Side-chain changes in a minibinder modelled against a Nocardioides cystatin

The target is proteinase inhibitor I25 cystatin from Nocardioides, or possibly one domain of it: MRFRRELSYEAAPADVFAMLADPAFREKVAAAQDVVSVDVTITPQGEGFTMVSDQVQRTAGLPAIAKKIAGDTTQAIIREEWSDATAGTIEITAPGKPTKMVGTIRLSAAGAGTSYVQELEVGVKVPLIAGKLEKIMADNIDEGLSVEHTTGIAWLRGER

The starting design is a 70-residue minibinder: SSEEEEEMSDEEILRKAKEAIRYIYNMFGDNLTEEEKKEIEEEILEIAEEYGASEKIKEEIKKFWNEVFQ

Backbone model:
């Protein structure tokens, strides 16, 4: 299943990139998303960075099949690899679960501000029910990005 | 895209439903409550119907479920 979300920031692309490369921002987003726990590692690499967010997330409101597969909580590992300040790859996995999400993040100038675009291929390896589960996962990503957006607006205004 | 699901035949739906039933049994067989079994079977039938399964195919899915989880 394909997923696409655009977020708009009033700050310049360099300021948005610096925010995304700051482990304090990533931790603030995870807290605002109400994750159970998070461990963020950011490693500078050339003009970019690698980010790994190892999270324990709550599971709720899932269909019976998904609830049984996921349990009450699930581990999610988010990996972003930014080659430079304009683009990165993203991979989201849940160890031991039949799910994978892979895609891109792009930053571009939009007037004086920034367009942030995330695109994902959402995959579930469960026969027949994959489409329903992929939709639920995409909806959860969309909500998480809305929370990230609100957190990012506050961060860029100085709320640290 | 929105049109990729419209080509699934009854025979493909049945094959995928059987795969799903076997997958669930292999993962959870003895660790499902009767309530969980009922809810999961109902979800499989609902998803099959969303793909356009006929009543005949839904009855074949129920039959296979009972053969696996009896």
């Amino acid at each position: 299943m394909r997923f696409r979300r655009e977020l708009s920031y009033e700050a310049a692309p360099a300021d948005v990139f610096a925010m995304l490369a700051d482990p304090a921002f990533r931790e603030k987003v995870a807290a605002a998303q109400d994750v159970v726990s998070v461990d963020v590692t950011i490693t500078p690499q050339g003009e970019g960075f690698t980010m790994v967010s190892d999270q324990v997330q709550r599971t709720a409101g899932l269909p019976a099949i998904a609830k049984k597969i996921a349990g009450d909580t699930t581990q999610a590992i988010i990996r972003e690899e930014w080659s430079d300040a304009t683009a990165g790859t993203i991979e989201i996995t849940a160890p031991g679960k039949p799910t994978k999400m892979v895609g891109t993040i792009r930053l571009s100038a939009a007037g004086a501000g920034t367009s942030y675009v995330q695109e994902l291929e959402v995959g579930v390896k469960v026969p027949l029910i994959a489409g329903k589960l992929e939709k639920i996962m995409a909806d959860n990503i969309d909500e998480g990005l809305s929370v990230e957006h609100t957190t990012g607006i506050a961060w860029l205004r100085g709320e640290r | 895209s929105s049109e990729e699901e419209e080509e699934m035949s009854d025979e493909e739906i049945l094959r995928k439903a059987k795969e799903a039933i076997r997958y669930i049994y292999n993962m959870f067989g003895d660790n499902l409550t009767e309530e969980e079994k009922k809810e999961i079977e109902e979800e499989i039938l609902e998803i099959a119907e969303e793909y356009g399964a006929s009543e005949k195919i839904k009855e074949e899915i129920k039959k296979f479920w009972n053969e696996v989880f009896q």

The site brings together two stretches of the target. In one, loop residue P63 leads into a helix bearing A64, I65, K68 and I69. In the other, loop residues V126, P127 and L128 lead into helical I129 and K132. The surface is largely hydrophobic, apart from the two lysines, and the binder meets it with two helices and their connecting loop. All structures and outcomes described here are computed, and none has been measured. Each trial alters the parent sequence, meaning the best design so far, and is compared with it.

Trial 1 makes the change E4D, and computed binding stays about level. Neither acid holds a steady contact with the target from this loop near the binder's N-terminus, so the shortening has little to disturb.

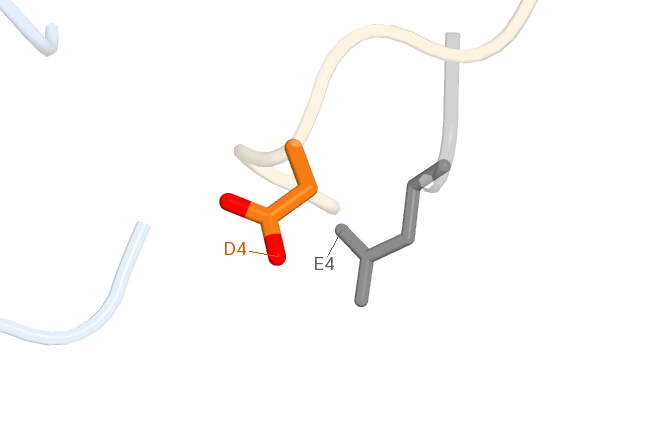
E4D, with the old binder laid onto the new pose and no target residue near enough to draw; close-ups show old side chains in gray, new ones in orange and target residues in blue. The close-ups each come from a single predicted structure, whose polar contacts are dashed; only those that persist from model to model count as bonds in the text.

Trial 2, I13K, is also on a par with the parent sequence by the score. A hydrophobic side chain in helix 1 becomes a charged one, but neither engages the target steadily.

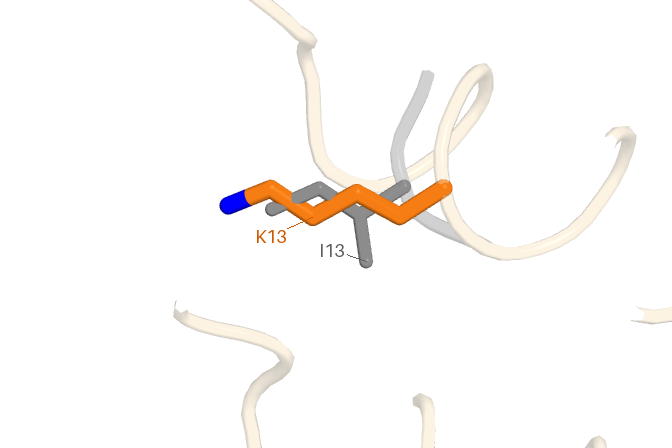
I13K, with no target residue close enough to be drawn.

With A17M in trial 3, computed binding goes down. The alanine in helix 1 only grazes target L128, and the methionine variant cannot be placed on the target with confidence. The longer side chain may crowd this spot or disturb the binder's own packing, though there are no reliable new contacts to confirm either.

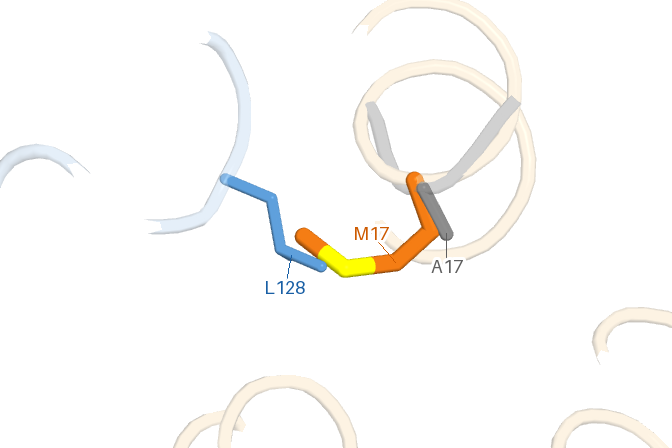
A17M beside target L128, with the variant laid onto the earlier design's pose.

Trial 4 introduces E39D and leaves computed binding essentially unchanged. Both acids merely brush target A64 from helix 2, which suggests a peripheral position. The starting design remains the parent sequence.

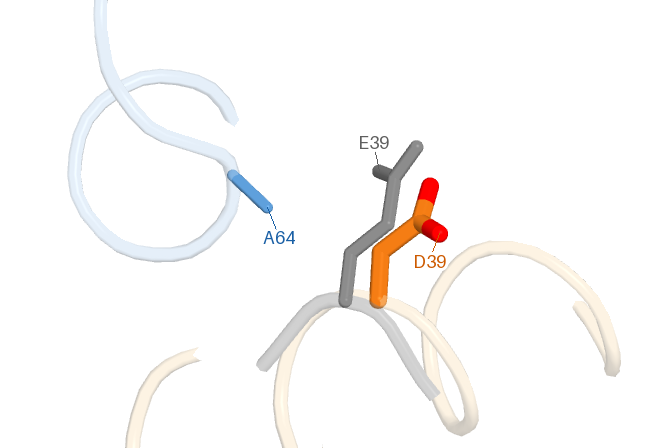
E39D beside target A64.

In trial 5, L32M makes computed binding go up. The leucine, in the loop between the helices, rests against target K68, whereas the methionine makes only glancing contact. Binder I40 now packs against K68, while binder A20 and Y23 lose their packing on target P127 and binder I24 loses target I65. The flexible methionine may let the helices settle differently, but these contacts do not explain the gain. M32 is carried forward.

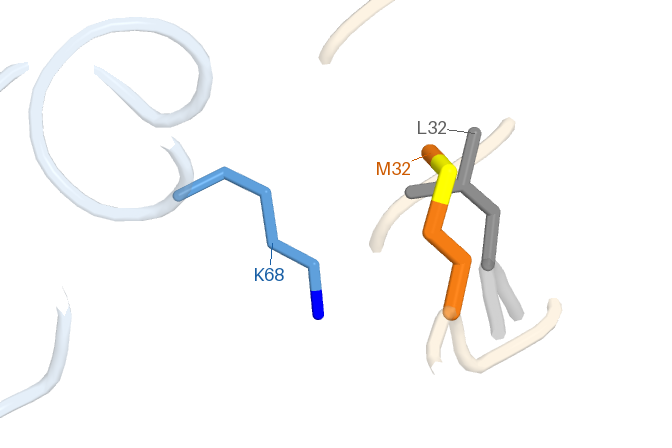
L32M beside target K68.

Trial 6, A20I, gives about the same computed binding. Where alanine in helix 1 skims target P127 and L128, isoleucine lies against both and reaches V126 and I65. Binder I24 and I44 also pick up target I65, and binder Y51 hydrogen bonds to the backbone of target L128, while binder Y23 loses target V126. The broader contact brings no clear predicted benefit, and A20 stays.

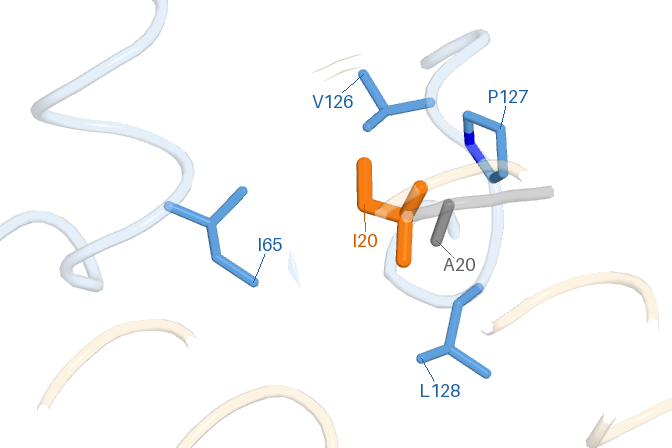
A20I with target I65, V126, P127 and L128.

E19D, in trial 7, ties with the parent sequence by the score. Either acid packs against target P127 from helix 1, and with aspartate, binder A20 and Y23 return to that proline. The full length of glutamate appears unnecessary here.

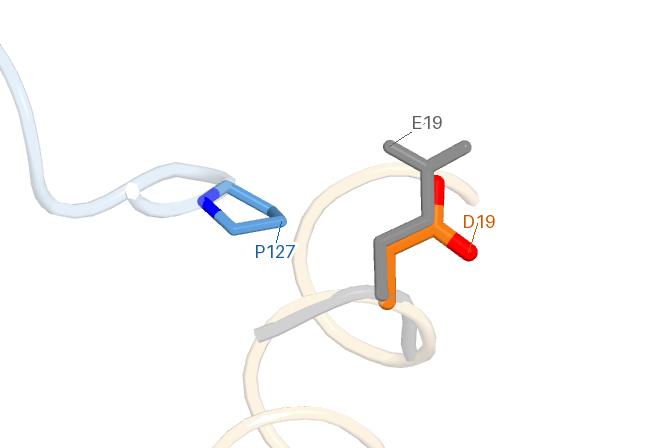
E19D beside target P127.

Trial 8 makes E4S, with little effect on computed binding. In this parent sequence the glutamate lightly touches target G131, and the serine has no lasting contact. Neither that touch nor the negative charge seems to matter much.

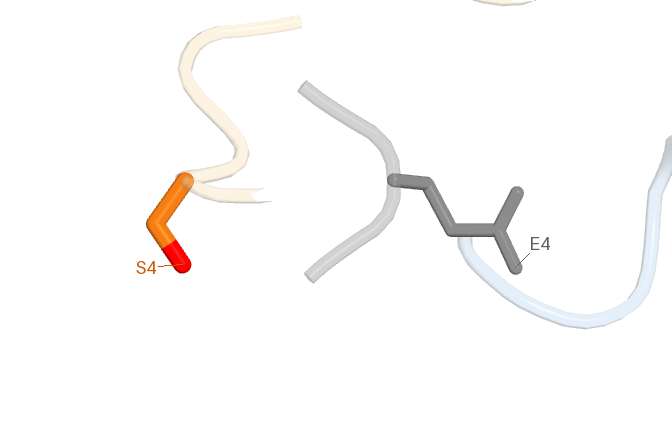
E4S, with the old binder laid onto the new pose and no target residue within drawing range.

Trial 9 brings I47K, and computed binding goes down sharply. From helix 2, the isoleucine packs against target L128, I129 and K132; with lysine, no dependable pose emerges. A likely reason is that lysine puts a charge against two hydrophobic residues, and beside a lysine of like charge.

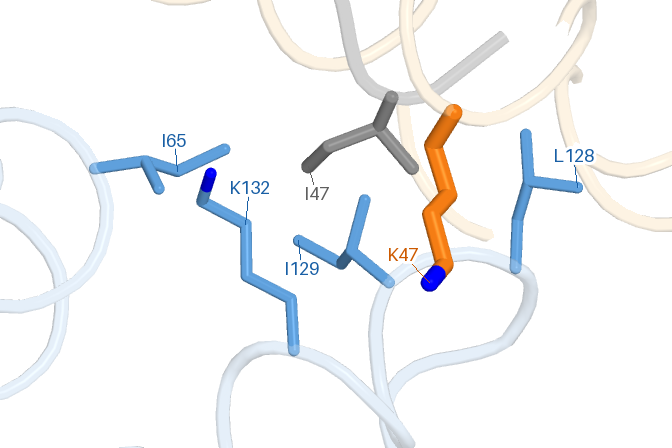
I47K with target I65, L128, I129 and K132.

Trial 10 combines S1N, S2N and F28V, and computed binding holds about steady. Binder S1 touches target M1 and hydrogen bonds to its backbone, contacts that asparagine gives up, while position 2 has no steady partner in either form. In helix 1, F28 covers target K68 and I69, but valine reaches only K68. Binder A20 regains target P127. The ring at 28 seems dispensable in this setting, although the changes could offset one another.

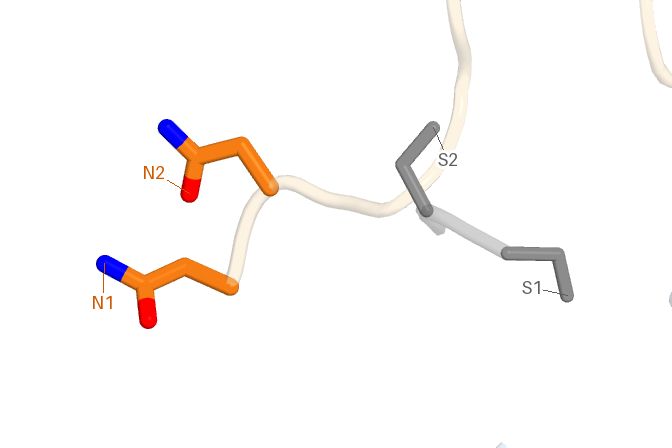
S1N and S2N, with the old binder laid onto the new pose and no target residue close enough to appear.

In trial 11, E39H is level with the parent sequence by the score. Histidine brushes target A64 just as glutamate does, further evidence that this position does not need an acid.

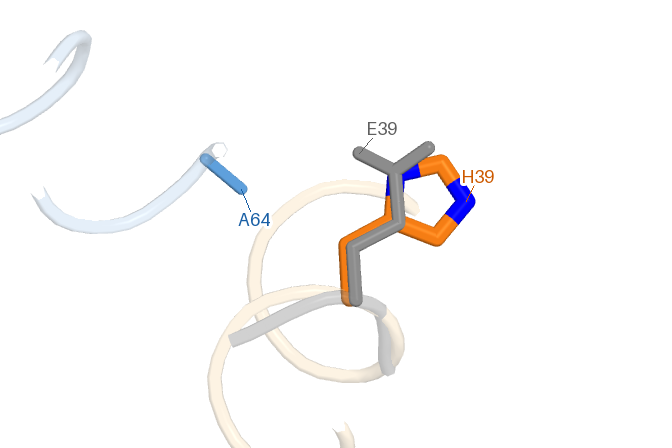
E39H beside target A64.

Trial 12 joins E4N, E39M and E43M, and the result is far inferior by the score. The variant has no trustworthy pose. E4 and E39 make only faint contacts, but E43 in helix 2 packs against target P63, A64 and I65 and hydrogen bonds to the backbone of A64 and I65. A carboxylate is well suited to capping the exposed amides at the start of a helix, which methionine cannot do. Since positions 4 and 39 tolerate other replacements, E43M is the likeliest cause, though it is not tested alone.

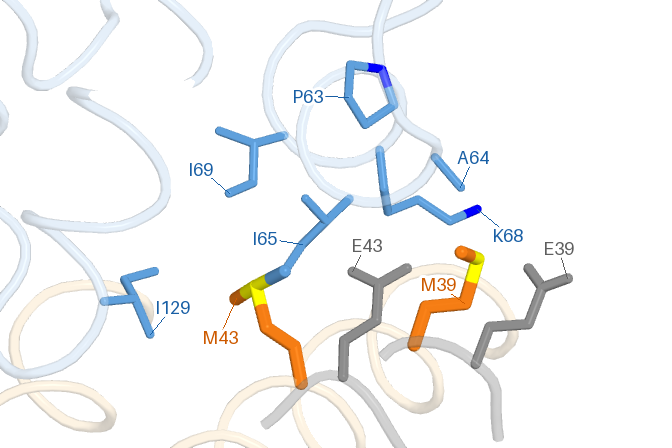
E43M and E39M with target P63, A64, I65, K68, I69 and I129.

With F28Y in trial 13, computed binding hardly moves. Tyrosine covers target K68 and I69 as phenylalanine does, and its hydroxyl finds no hydrogen-bond partner on the target.

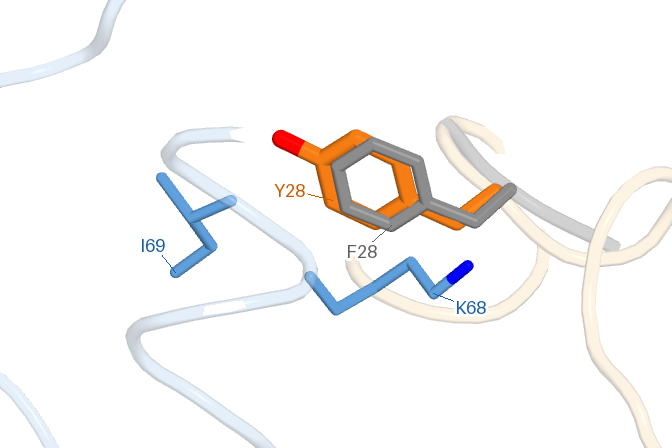
F28Y with target K68 and I69.

Trial 14 applies E4D to the sequence carrying M32, and computed binding is again about the same. The shorter acid loses the faint touch on target G131. The parent sequence still differs from the start only by L32M.

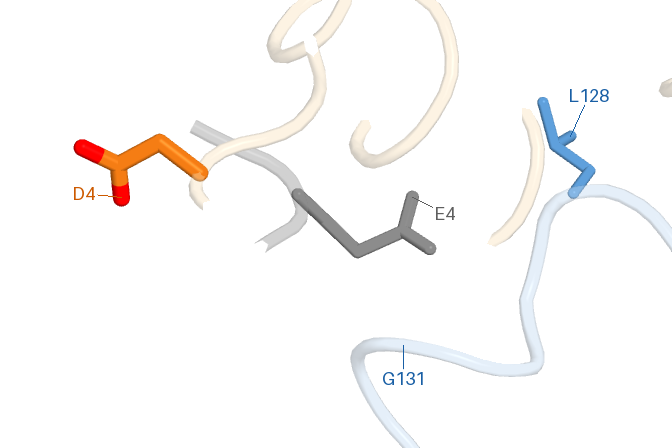
E4D with target L128 and G131.

Trial 15 makes I24Y, and computed binding goes up by a large margin. In the parent sequence, this helix 1 isoleucine has no steady hold on the target. Tyrosine packs against target I65, K68, I69 and I129 and hydrogen bonds to the backbone of I65, while binder K16 gains target P127. The ring appears to fill a hydrophobic space between the two stretches of the site, with its hydroxyl well suited to anchoring it to the backbone. Y24 enters the parent sequence.

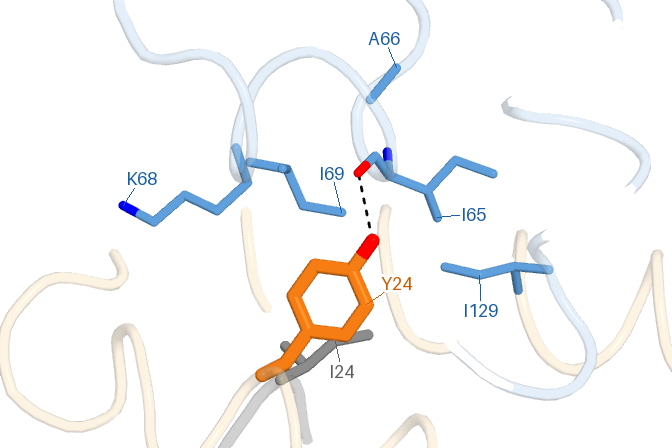
I24Y with target I65, A66, K68, I69 and I129.

In trial 16, A17L, Y24L and F28D together send computed binding far down. L17 packs against target L128, but L24 keeps only target I69 and loses the hydrogen bond. D28 forms a salt bridge with target K68 while giving up I69. Binder M8 and M27 gain target L128 and I69, respectively; binder Y23 loses I69, and binder N31 and E36 lose their backbone hydrogen bond and packing, respectively, with K68. Removing the tyrosine probably matters, given trial 15, but the other changes may share the cost.

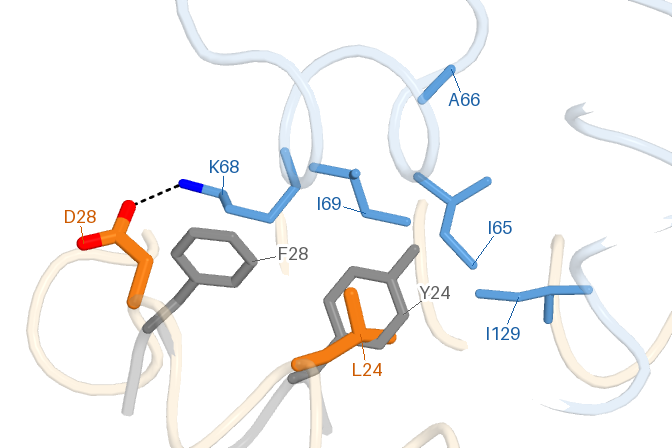
Y24L and F28D with target I65, A66, K68, I69 and I129.

Trial 17, I47F, is far inferior by the score. Phenylalanine touches the same target residues as isoleucine: L128, I129 and K132. The differences lie in helix 1, where binder K16 loses target P127 and L128, A20 gains both, and Y23 trades target I69 for P127. The bulky ring may shift how the binder sits. Together with I47K, this suggests that position 47 depends on shape as well as hydrophobicity.

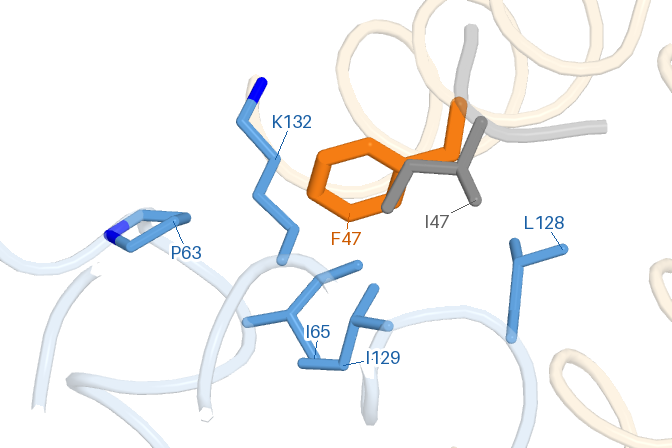
I47F with target P63, I65, L128, I129 and K132.

Trial 18 combines E19N, E39Y and I44F, and computed binding goes down. N19 keeps target P127, Y39 has a lighter contact with target A64 than the glutamate now has, and F44 in helix 2 packs against target I129, which isoleucine only grazes. Binder A20 gains target P127, binder E50 forms a salt bridge with target K132, and binder Y51 hydrogen bonds to the backbone of target L128. As with I47F, however, binder K16 loses P127 and binder Y23 loses target I69. Extra bulk on helix 2 may again be responsible, but no change is isolated.

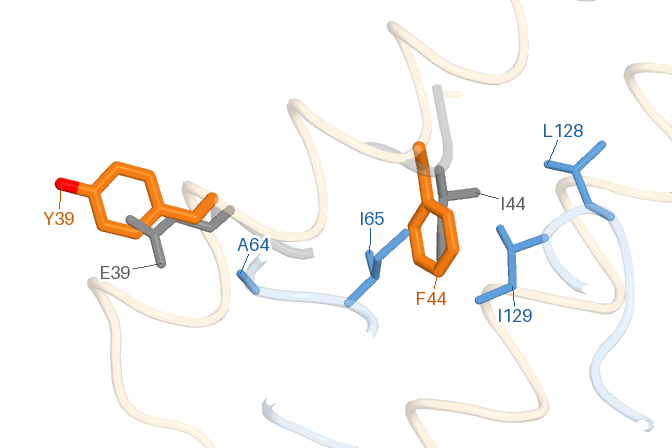
I44F and E39Y with target A64, I65, L128 and I129.

Trial 19 brings together E4D, E19G and F28Y, and is superior by the score. Position 4 has no steady target contact before or after, glycine retains only a trace of glutamate's packing on target P127, and Y28 keeps target K68 and I69. E4D and F28Y were each neutral alone, but only before Y24 was present, and E19G is never tried alone. The contacts offer no clear explanation, so the gain belongs to the combination, which is retained.

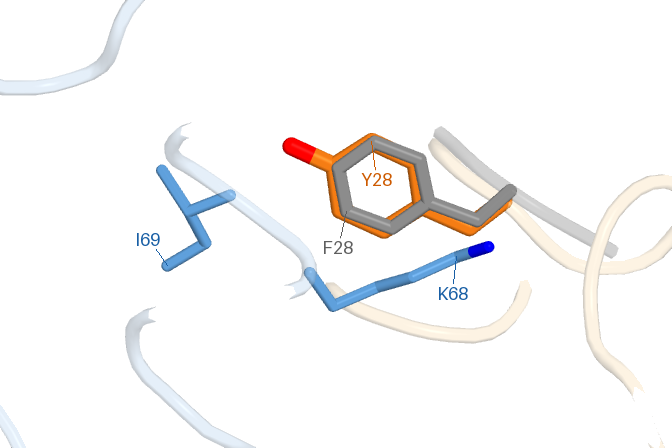
F28Y with target K68 and I69.

The best design overall carries E4D, E19G, I24Y, F28Y and L32M. It has a confidently predicted interface, and its computed binding is far above that of the start: SSEDEEEMSDEEILRKAKGAIRYYYNMYGDNMTEEEKKEIEEEILEIAEEYGASEKIKEEIKKFWNEVFQ

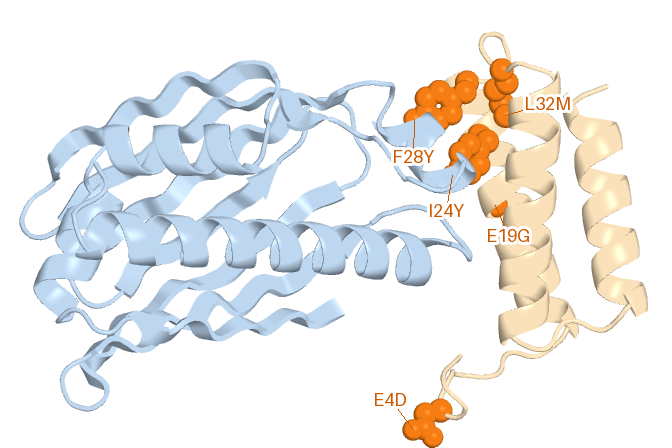
The whole final complex, with the target in pale blue, the binder in pale orange and side chains that differ from the start as orange spheres.

For this target, the predictions favor a tyrosine at binder position 24, packed among target I65, K68, I69 and I129 and hydrogen bonded to the I65 backbone. They favor a compact, branched hydrophobic residue at 47, isoleucine among those tried, against target L128, I129 and K132. Less directly, they support glutamate at 43 to meet the backbone of target A64 and I65. Around target K68, the favored arrangement uses methionine at 32, packing from Y28 and I40, a backbone hydrogen bond from N31 and a salt bridge from E36. Binder K16, Y23 and Y51 complete the cover over target I69, V126 and L128, though they are never varied.

Binder positions 4, 13, 19 and 39 accept the single changes tried with little predicted effect. The predictions argue against lysine or phenylalanine at 47 and methionine at 17, and, on the weaker evidence of combined changes, against replacing E43 or Y24 or enlarging I44. Added contacts alone do not reliably raise computed binding; the clearest gain comes from a side chain that appears to match both the shape of the hydrophobic surface and the backbone beside it.